Biochemist: What surface does this minibinder cover? Its target is an immunity MXAN-0049 protein domain-containing protein from Alteromonadales.

The target sequence: MAKFNKVYTVSVEPDEYLLLQETVFEQSVQLSEDDLLLFDGKEKGNDWRTLGVDWLMAPEDGALKKPDIAGLGSSVFCVSARTADLLSEGLKSACEFLPLNLNGEPWFALNILGAEEAIDEKLTQWNMRNGKVSRVRRFNRLVLDKQAIEHTGLFRVNRAGLFTFTTDAEGSLYDIVKQHHLTGLVFSEVDAV

The starting binder, 63 residues long: SFLKKIIKKFEDGEIDAKELIQLMKSFMEMSFGGLPPEKKEELEKYYEKKVKEAIKKAEKEEQ

A model of the two together, with the target as the first chain:
């Protein structure tokens, strides 16, 4: 029985919605927390310490809105405590909810754990240079194998870099965003068979 | 450091050039906002230089 029909990439929309940034740079980032801000599938667990954040407000950004789901920078998705509650059951095995402090409000950064072996090897067209996959641009055409996707809520795909994917499965990020009309994200359909 | 780690991921083929640039820009967006303007500009130029050098090296090797 199919659990989902479509696969999407997930991104933020910084032309419409504000991003978050951390409020303290210096020694904490350079010395002890450089690896804490690299979300590459490694569990952070008890090594994570609540990160203070605020909205990134450039002068020309006066028309931008605060989203329900915000980027910490453009690459890490962050949710309010209420949105985390909506997502927790469907995503609890897929990611860690790492605490942030947004001006006294609890927010959470989503650390996606692991990755799916979901590339369709027959249909995917790799960008080959000198007999090897290009490090500069990996794909001419990426196609995913739906049957190989086990964690349907929010995931990365092995050998597809750090791009973020979701499906339309019940309880997925996409499903909850659409059900509750949450703002901040753009979903783009991915070729999948 | 973050910069060295993402460059290594690129050199190892784990991420491609678009991802490397995106991670660099994302880190600068998330981390540099509290810095004095001159220090912020200095670090941004350093990060951009290192990322561009890594990409140029890979392009040359693939030619």
């Amino acid at each position: 029985m199919a659990k989902f029909n479509k696969v999407y990439t997930v991104s933020v929309e910084p032309d419409e919605y504000l991003l978050l940034q951390e409020t303290v740079f210096e020694q904490s980032v350079q010395l002890s927390e450089d690896d804490l801000l690299l979300f590459d599938g490694k569990e952070k667990g008890n090594d994570w310490r609540t990160l203070g954040v605020d909205w990134l407000m450039a002068p020309e950004d006066g028309a931008l809105k605060k989203p329900d789901i915000a980027g910490l920078g453009s690459s890490v998705f962050c949710v309010s405590a209420r949105t985390a509650d909506l997502l927790s059951e469907g995503l609890k095995s897929a990611c860690e909810f790492l605490p942030l402090n947004l001006n006294g409000e609890p927010w959470f950064a989503l650390n996606i754990l692991g990755a799916e072996e979901a590339i369709d090897e027959k249909l995917t067209q790799w960008n080959m240079r000198n007999g090897k996959v290009s490090r500069v641009r990996r794909f001419n055409r990426l196609v995913l194998d739906k049957q190989a996707i086990e964690h349907t809520g929010l995931f990365r795909v092995n050998r597809a870099g750090l791009f973020t994917f979701t499906t339309d499965a019940e309880g997925s990020l996409y499903d909850i965003v659409k059900q509750h009309h949450l703002t901040g994200l753009v979903f783009s359909e991915v070729d999948a068979v | 450091s973050f910069l060295k780690k993402i460059i290594k991921k690129f050199e190892d083929g784990e991420i491609d050039a678009k991802e490397l640039i995106q991670l660099m820009k994302s880190f600068m967006e998330m981390s540099f906002g509290g810095l004095p303007p001159e220090k912020k500009e200095e670090l941004e130029k350093y990060y951009e230089k290192k990322v561009k050098e890594a990409i140029k090296k890979a392009e040359k090797e693939e030619q």

Structural biologist: It covers a helix bearing aspartates and leucine, neighbouring strands and loops with hydrophobic and serine side chains, and an arginine-rich loop. All the structures and binding effects I describe are computed predictions, with no laboratory measurement behind them.

Biochemist: Let's compare each variant with the incumbent, the best design so far. What do the binder swaps E19R/E61S do?

Structural biologist: Predicted binding is much weaker. In helix 2, E19 forms a salt bridge with the target's R138, while E61 in helix 3 pairs with its R135. The variant cannot be placed reliably. Removing both acids and facing arginine with arginine is a plausible cause, though the swaps cannot be judged separately.

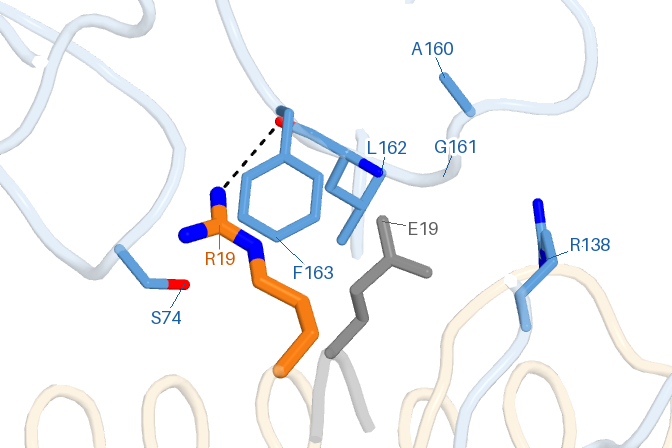
E19R near target R138, G161, L162 and F163, with the old side chain gray, the new one orange and target residues blue. The close-ups each come from a single predicted structure, whose polar contacts are dashed; the discussion ignores those that don't recur across predictions.

Biochemist: What about D16G/L23H?

Structural biologist: That gives much weaker predicted binding. Loop residue D16 rests against target R137 and hydrogen-bonds to the backbone of R138, whereas glycine only grazes that loop. In helix 2, L23 lies against target L162, but histidine meets target L38 instead. A looser loop or poorer hydrophobic packing could be responsible.

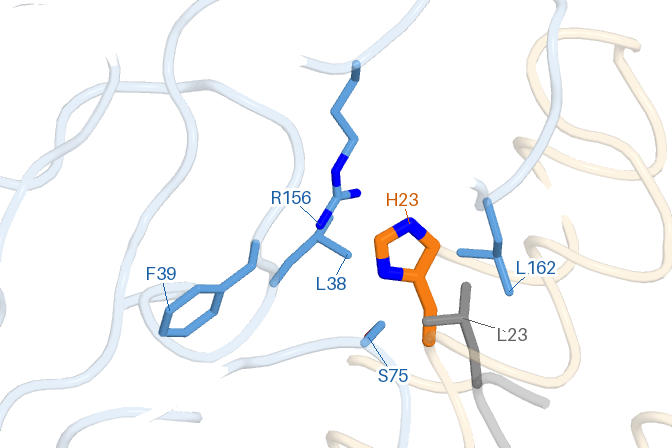
L23H with target L38, S75 and L162.

Biochemist: And E62K, in helix 3?

Structural biologist: Predicted binding weakens sharply. E62 sits against target R129 and S134 and hydrogen-bonds to S134 and the R135 backbone, while its own backbone bonds to target N130. The variant has no dependable bound structure, but lysine cannot accept those side-chain hydrogen bonds and is probably repelled by the arginines.

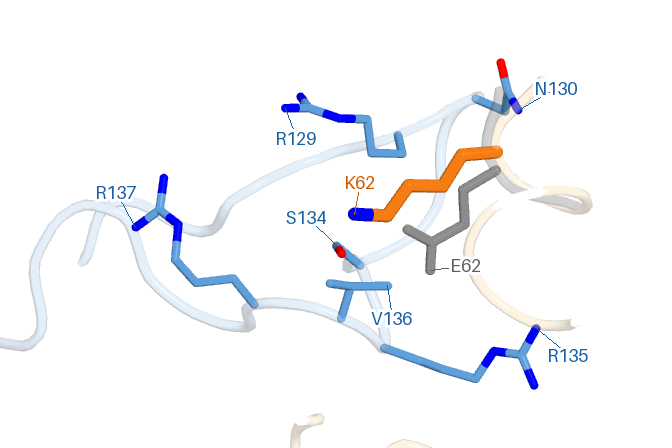
E62K laid onto the earlier design's pose, beside target R129, N130, S134 and R135.

Biochemist: How does K9G fare?

Structural biologist: Binding is predicted to be far weaker. From helix 1, K9 leans on target L38 and forms a salt bridge with target D40. Glycine keeps no lasting contact, and the bridge from binder K5 to target D35 also goes. Glycine may additionally destabilize the helix.

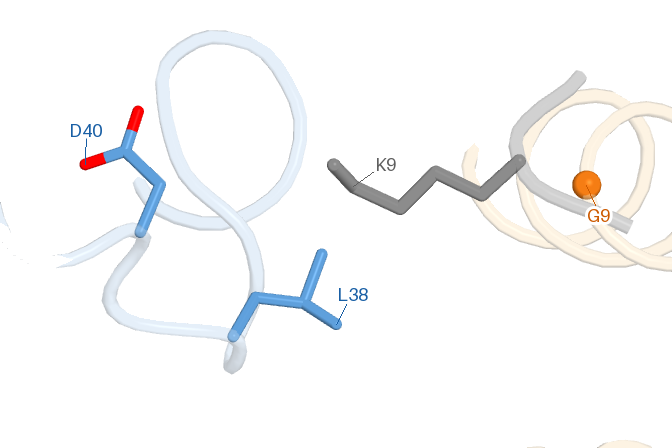
K9G beside target L38 and D40.

Biochemist: What happens with E19Q/E62A?

Structural biologist: Predicted binding is weaker. Glutamine retains the packing against target G161 and F163 and the hydrogen bond to the L162 backbone, but loses the R138 salt bridge. Alanine keeps only its backbone bond to target N130. Both swaps withdraw negative charge from the arginine-rich loop, which may explain the loss.

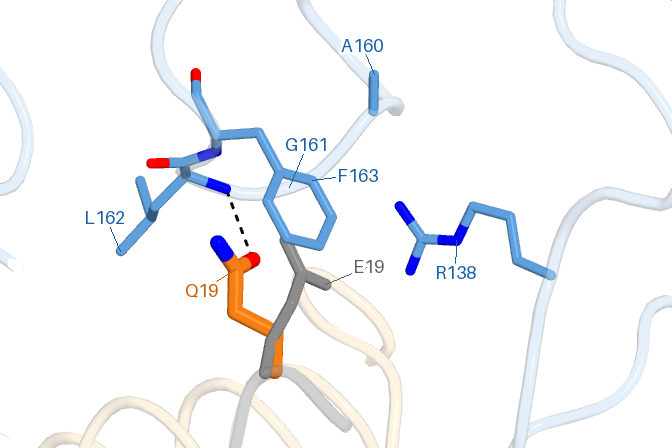
E19Q among target R138, G161, L162 and F163.

Biochemist: And F10Y, in helix 1?

Structural biologist: It weakens predicted binding. Either ring lies against target R135, and tyrosine's hydroxyl finds no hydrogen-bond partner on the target. The backbone of binder F2 even gains a bond to target S32, so the contacts don't explain this result.

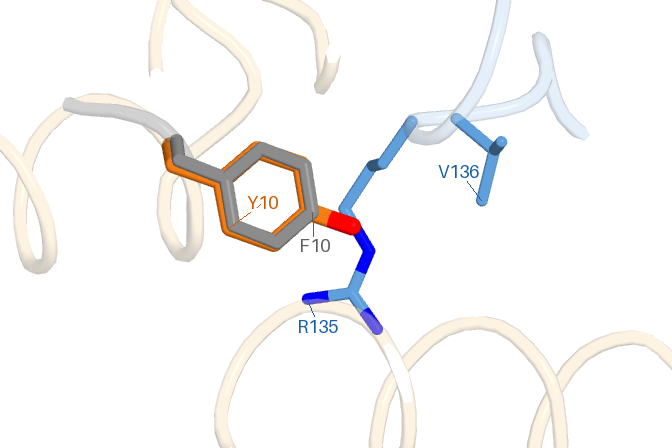
F10Y next to target R135 and V136.

Biochemist: What does E29R do?

Structural biologist: Expected binding becomes much weaker. E29, in helix 2, touches target L19 and hydrogen-bonds to both the side chain and backbone of target S74. Arginine stays on L19 but bonds to the backbone of target P14 instead. The binder shifts, and its K5 loses target D35, suggesting that the S74 bonds help position the whole binder.

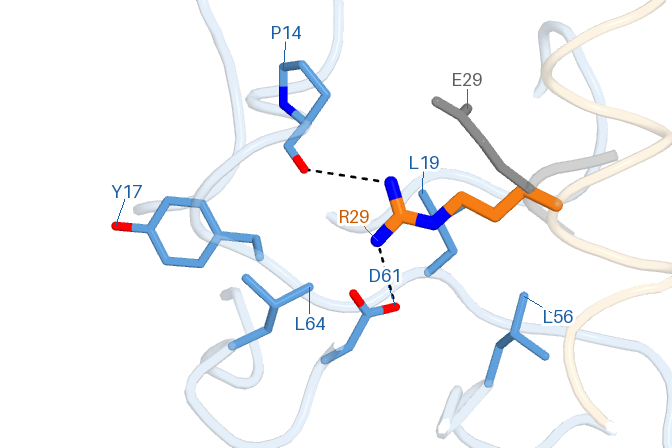
E29R with the old binder laid onto the new pose, near target P14, L19 and D61.

Biochemist: How about F27Y/E29K, both in helix 2?

Structural biologist: Here predicted binding is weaker. Either ring at 27 only brushes target L37. Lysine gives up target S74, lying against the target's L19 and L56 and pairing with its D61. Again the binder shifts and the bridge to target D35 breaks. The resemblance to E29R points toward position 29, without clearing F27Y.

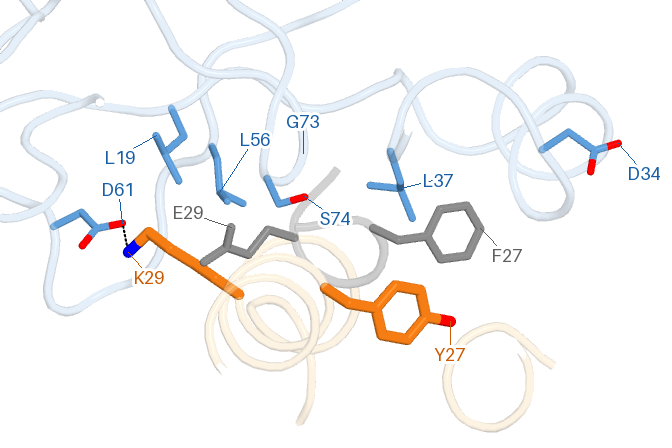
F27Y/E29K with target L19, L37, L56, D61 and S74.

Biochemist: What comes of G13I/S31N?

Structural biologist: Far weaker predicted binding. The backbone of loop residue G13 hydrogen-bonds to target R138, while S31 in helix 2 scarcely reaches target E22, F25 and L37. The variant's placement is too uncertain to read new contacts. Branched isoleucine might distort a turn that suits glycine, but either swap could be at fault.

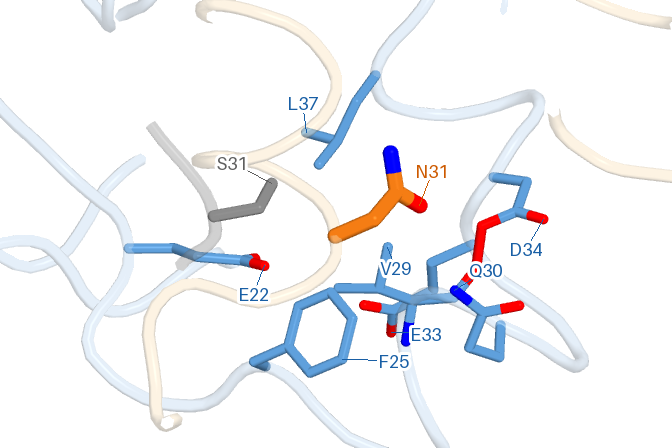
S31N laid onto the earlier design's pose, near target E22, F25 and L37.

Biochemist: And K18D/G33F?

Structural biologist: The pair weakens predicted binding. Position 18, in helix 2, hardly meets target V136 with either side chain. Loop residue G33 has a backbone hydrogen bond to target Q21, which phenylalanine replaces with packing. Binder D16 also loses its bond to the target's R138 backbone. The ring's contact may not repay those losses.

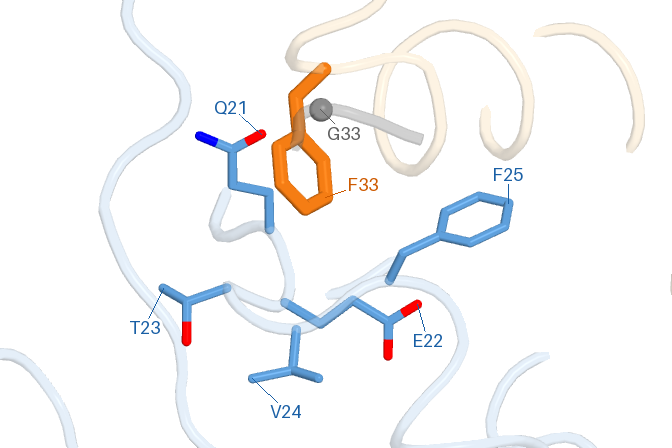
G33F beside target Q21, E22 and F25.

Biochemist: What about F2Y/S31R?

Structural biologist: Predicted binding is stronger, and this variant becomes the incumbent. In helix 1, tyrosine keeps phenylalanine's contacts with target L37 and L38, adds packing against target D34, and makes backbone hydrogen bonds to D34 and D35. Arginine spans a gap that serine hardly crosses, forming a salt bridge with target E22 and lying against D34 and L37. A long, positive side chain seems suited to this acidic patch, although the credit belongs to the pair.

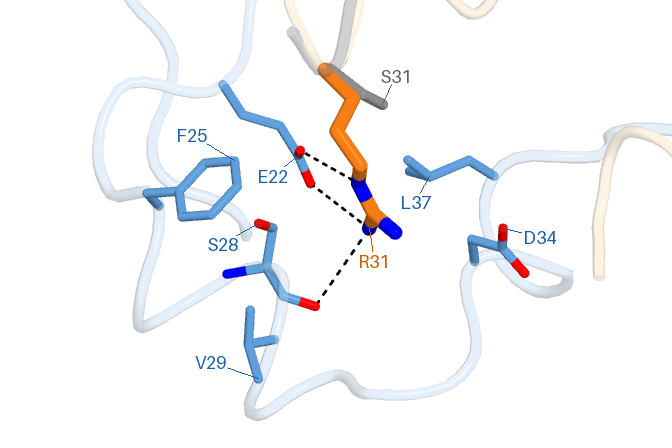
S31R among target E22, D34 and L37.

Biochemist: From that design, what does Y2K/R31V do?

Structural biologist: It makes predicted binding weaker. Lysine touches target V29 and bonds to the D35 backbone, but abandons the target's L37 and L38. Valine contacts target E22 and E26 with no charge to offer them. Losing the ring, the salt bridge or both probably matters, and Y2 and R31 stay.

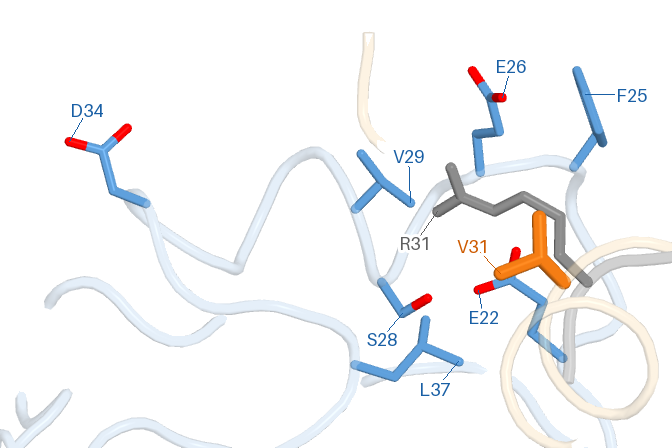
R31V near target E22, E26, D34 and L37.

Biochemist: How does E14Y fare?

Structural biologist: Modelled binding is much weaker. This loop position hydrogen-bonds to target R138 through its backbone both before and after. Elsewhere, binder F10, F27 and E29 lose packing against target V136, D34 and L19, respectively. The local contact offers no explanation, though negative charge near the arginines may count.

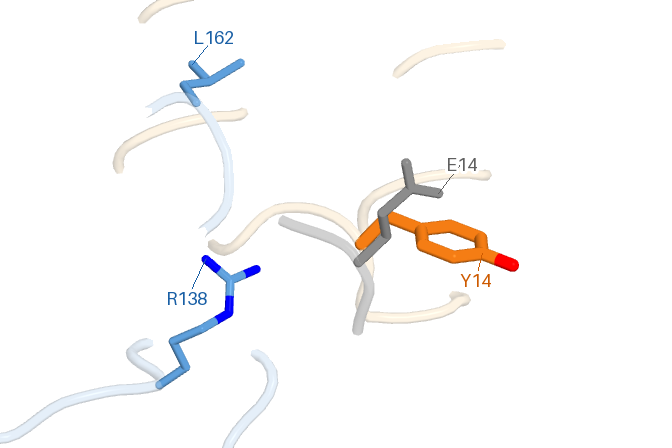
E14Y beside target R138 and L162.

Biochemist: And Q22H, in helix 2?

Structural biologist: Binding is predicted to be stronger, so H22 joins Y2 and R31 in the incumbent. Glutamine rests against target F163, and histidine keeps that contact while also reaching target S74. A flat, polar ring plausibly fits well between an aromatic side chain and a serine. As the only swap, it can take the credit.

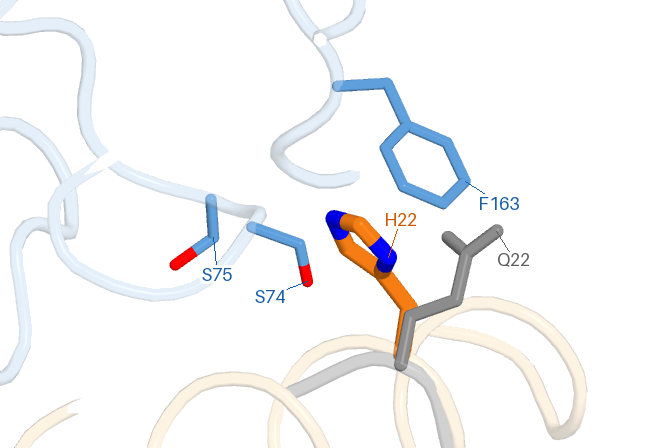
Q22H with target S74, S75 and F163.

Biochemist: What happens with E19D?

Structural biologist: Predicted binding is about the same, and the incumbent keeps E19. The shorter acid still touches target G161 and F163 and bonds to the L162 backbone, but no longer bridges to R138. That salt bridge therefore looks dispensable here, even if a negative charge nearby may remain useful.

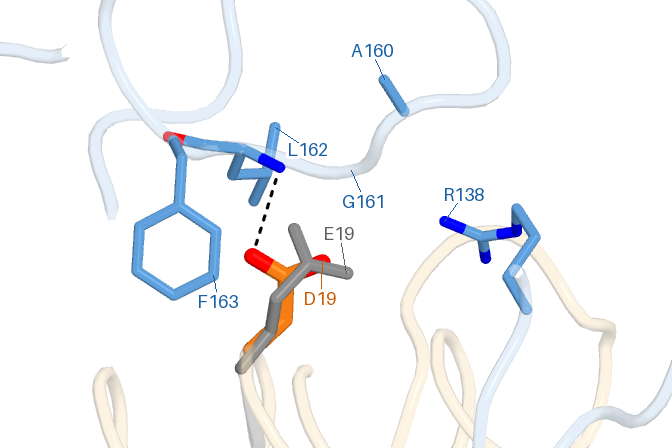
E19D among target R138, G161, L162 and F163.

Biochemist: What does F27E do?

Structural biologist: It leaves predicted binding essentially unchanged, so F27 stays. In the incumbent, the ring lies against target D34 and L37, whereas glutamate makes no persistent contact. Binder Y2 loses its hold on D34, while binder R31 gains packing against L37. That may compensate, or the ring may simply contribute little.

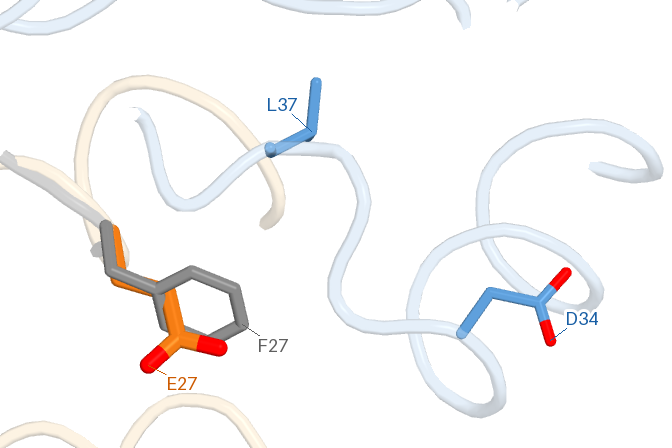
F27E near target D34 and L37.

Biochemist: And K5I/I15Q?

Structural biologist: Predicted binding is far weaker. K5, in helix 1, forms a salt bridge with target D35 and lies along target L38, while loop residue I15 rests on target L162. Both replacements make only glancing contact. One removes a charge beside an acid and the other puts a polar group beside leucine, so either mismatch could contribute.

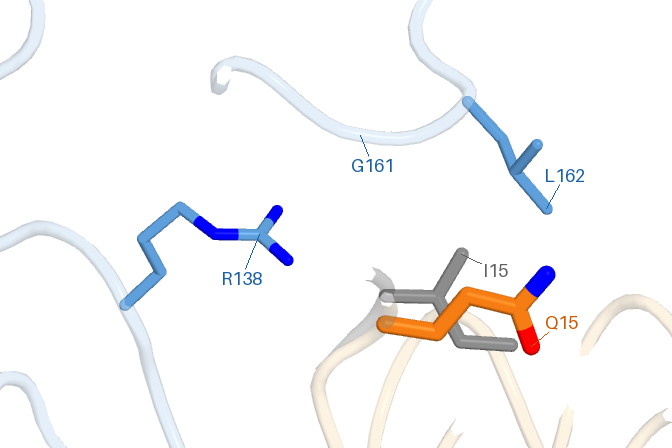
I15Q beside target R138, G161 and L162.

Biochemist: Which design comes out best overall?

Structural biologist: The one carrying F2Y/Q22H/S31R, with stronger predicted binding than the start and a confidently modelled interface.

Its sequence: SYLKKIIKKFEDGEIDAKELIHLMKSFMEMRFGGLPPEKKEELEKYYEKKVKEAIKKAEKEEQ

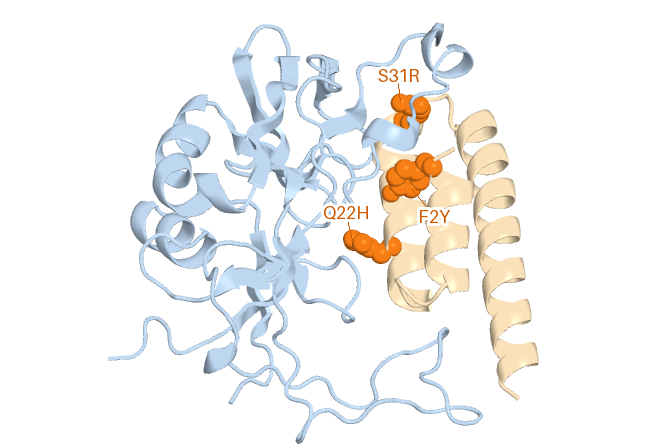
The whole final complex, with the target pale blue, the binder pale orange and the F2Y/Q22H/S31R side chains as orange spheres.

Biochemist: So what does this target want from a binder?

Structural biologist: The predictions favor matching each patch's charge while covering the hydrophobic residues between patches. On the acidic side, binder K5, K9 and R31 pair with target D35, D40 and E22, respectively, and aromatic Y2 covers target L37 and L38. Y2 and R31 are supported only as a pair.

In the middle, they favor histidine at binder position 22, against target S74 and F163, and glutamate at 29 to hydrogen-bond with S74. Hydrophobic I15 covers target L162. Binder S26 and M30 add hydrogen bonds and packing, though no swap tests them.

Along the target's arginine-rich loop, they favor keeping the binder's acids, most clearly E14 and E62, together with F10 and the turn around G13 that supplies backbone hydrogen bonds. Position 19 accepts either acid, and elsewhere position 27 tolerates glutamate in place of its ring.

The predictions argue against positive charge at binder positions 29 and 62, and probably 19, against glycine at 9, and against tyrosine at 10 or 14.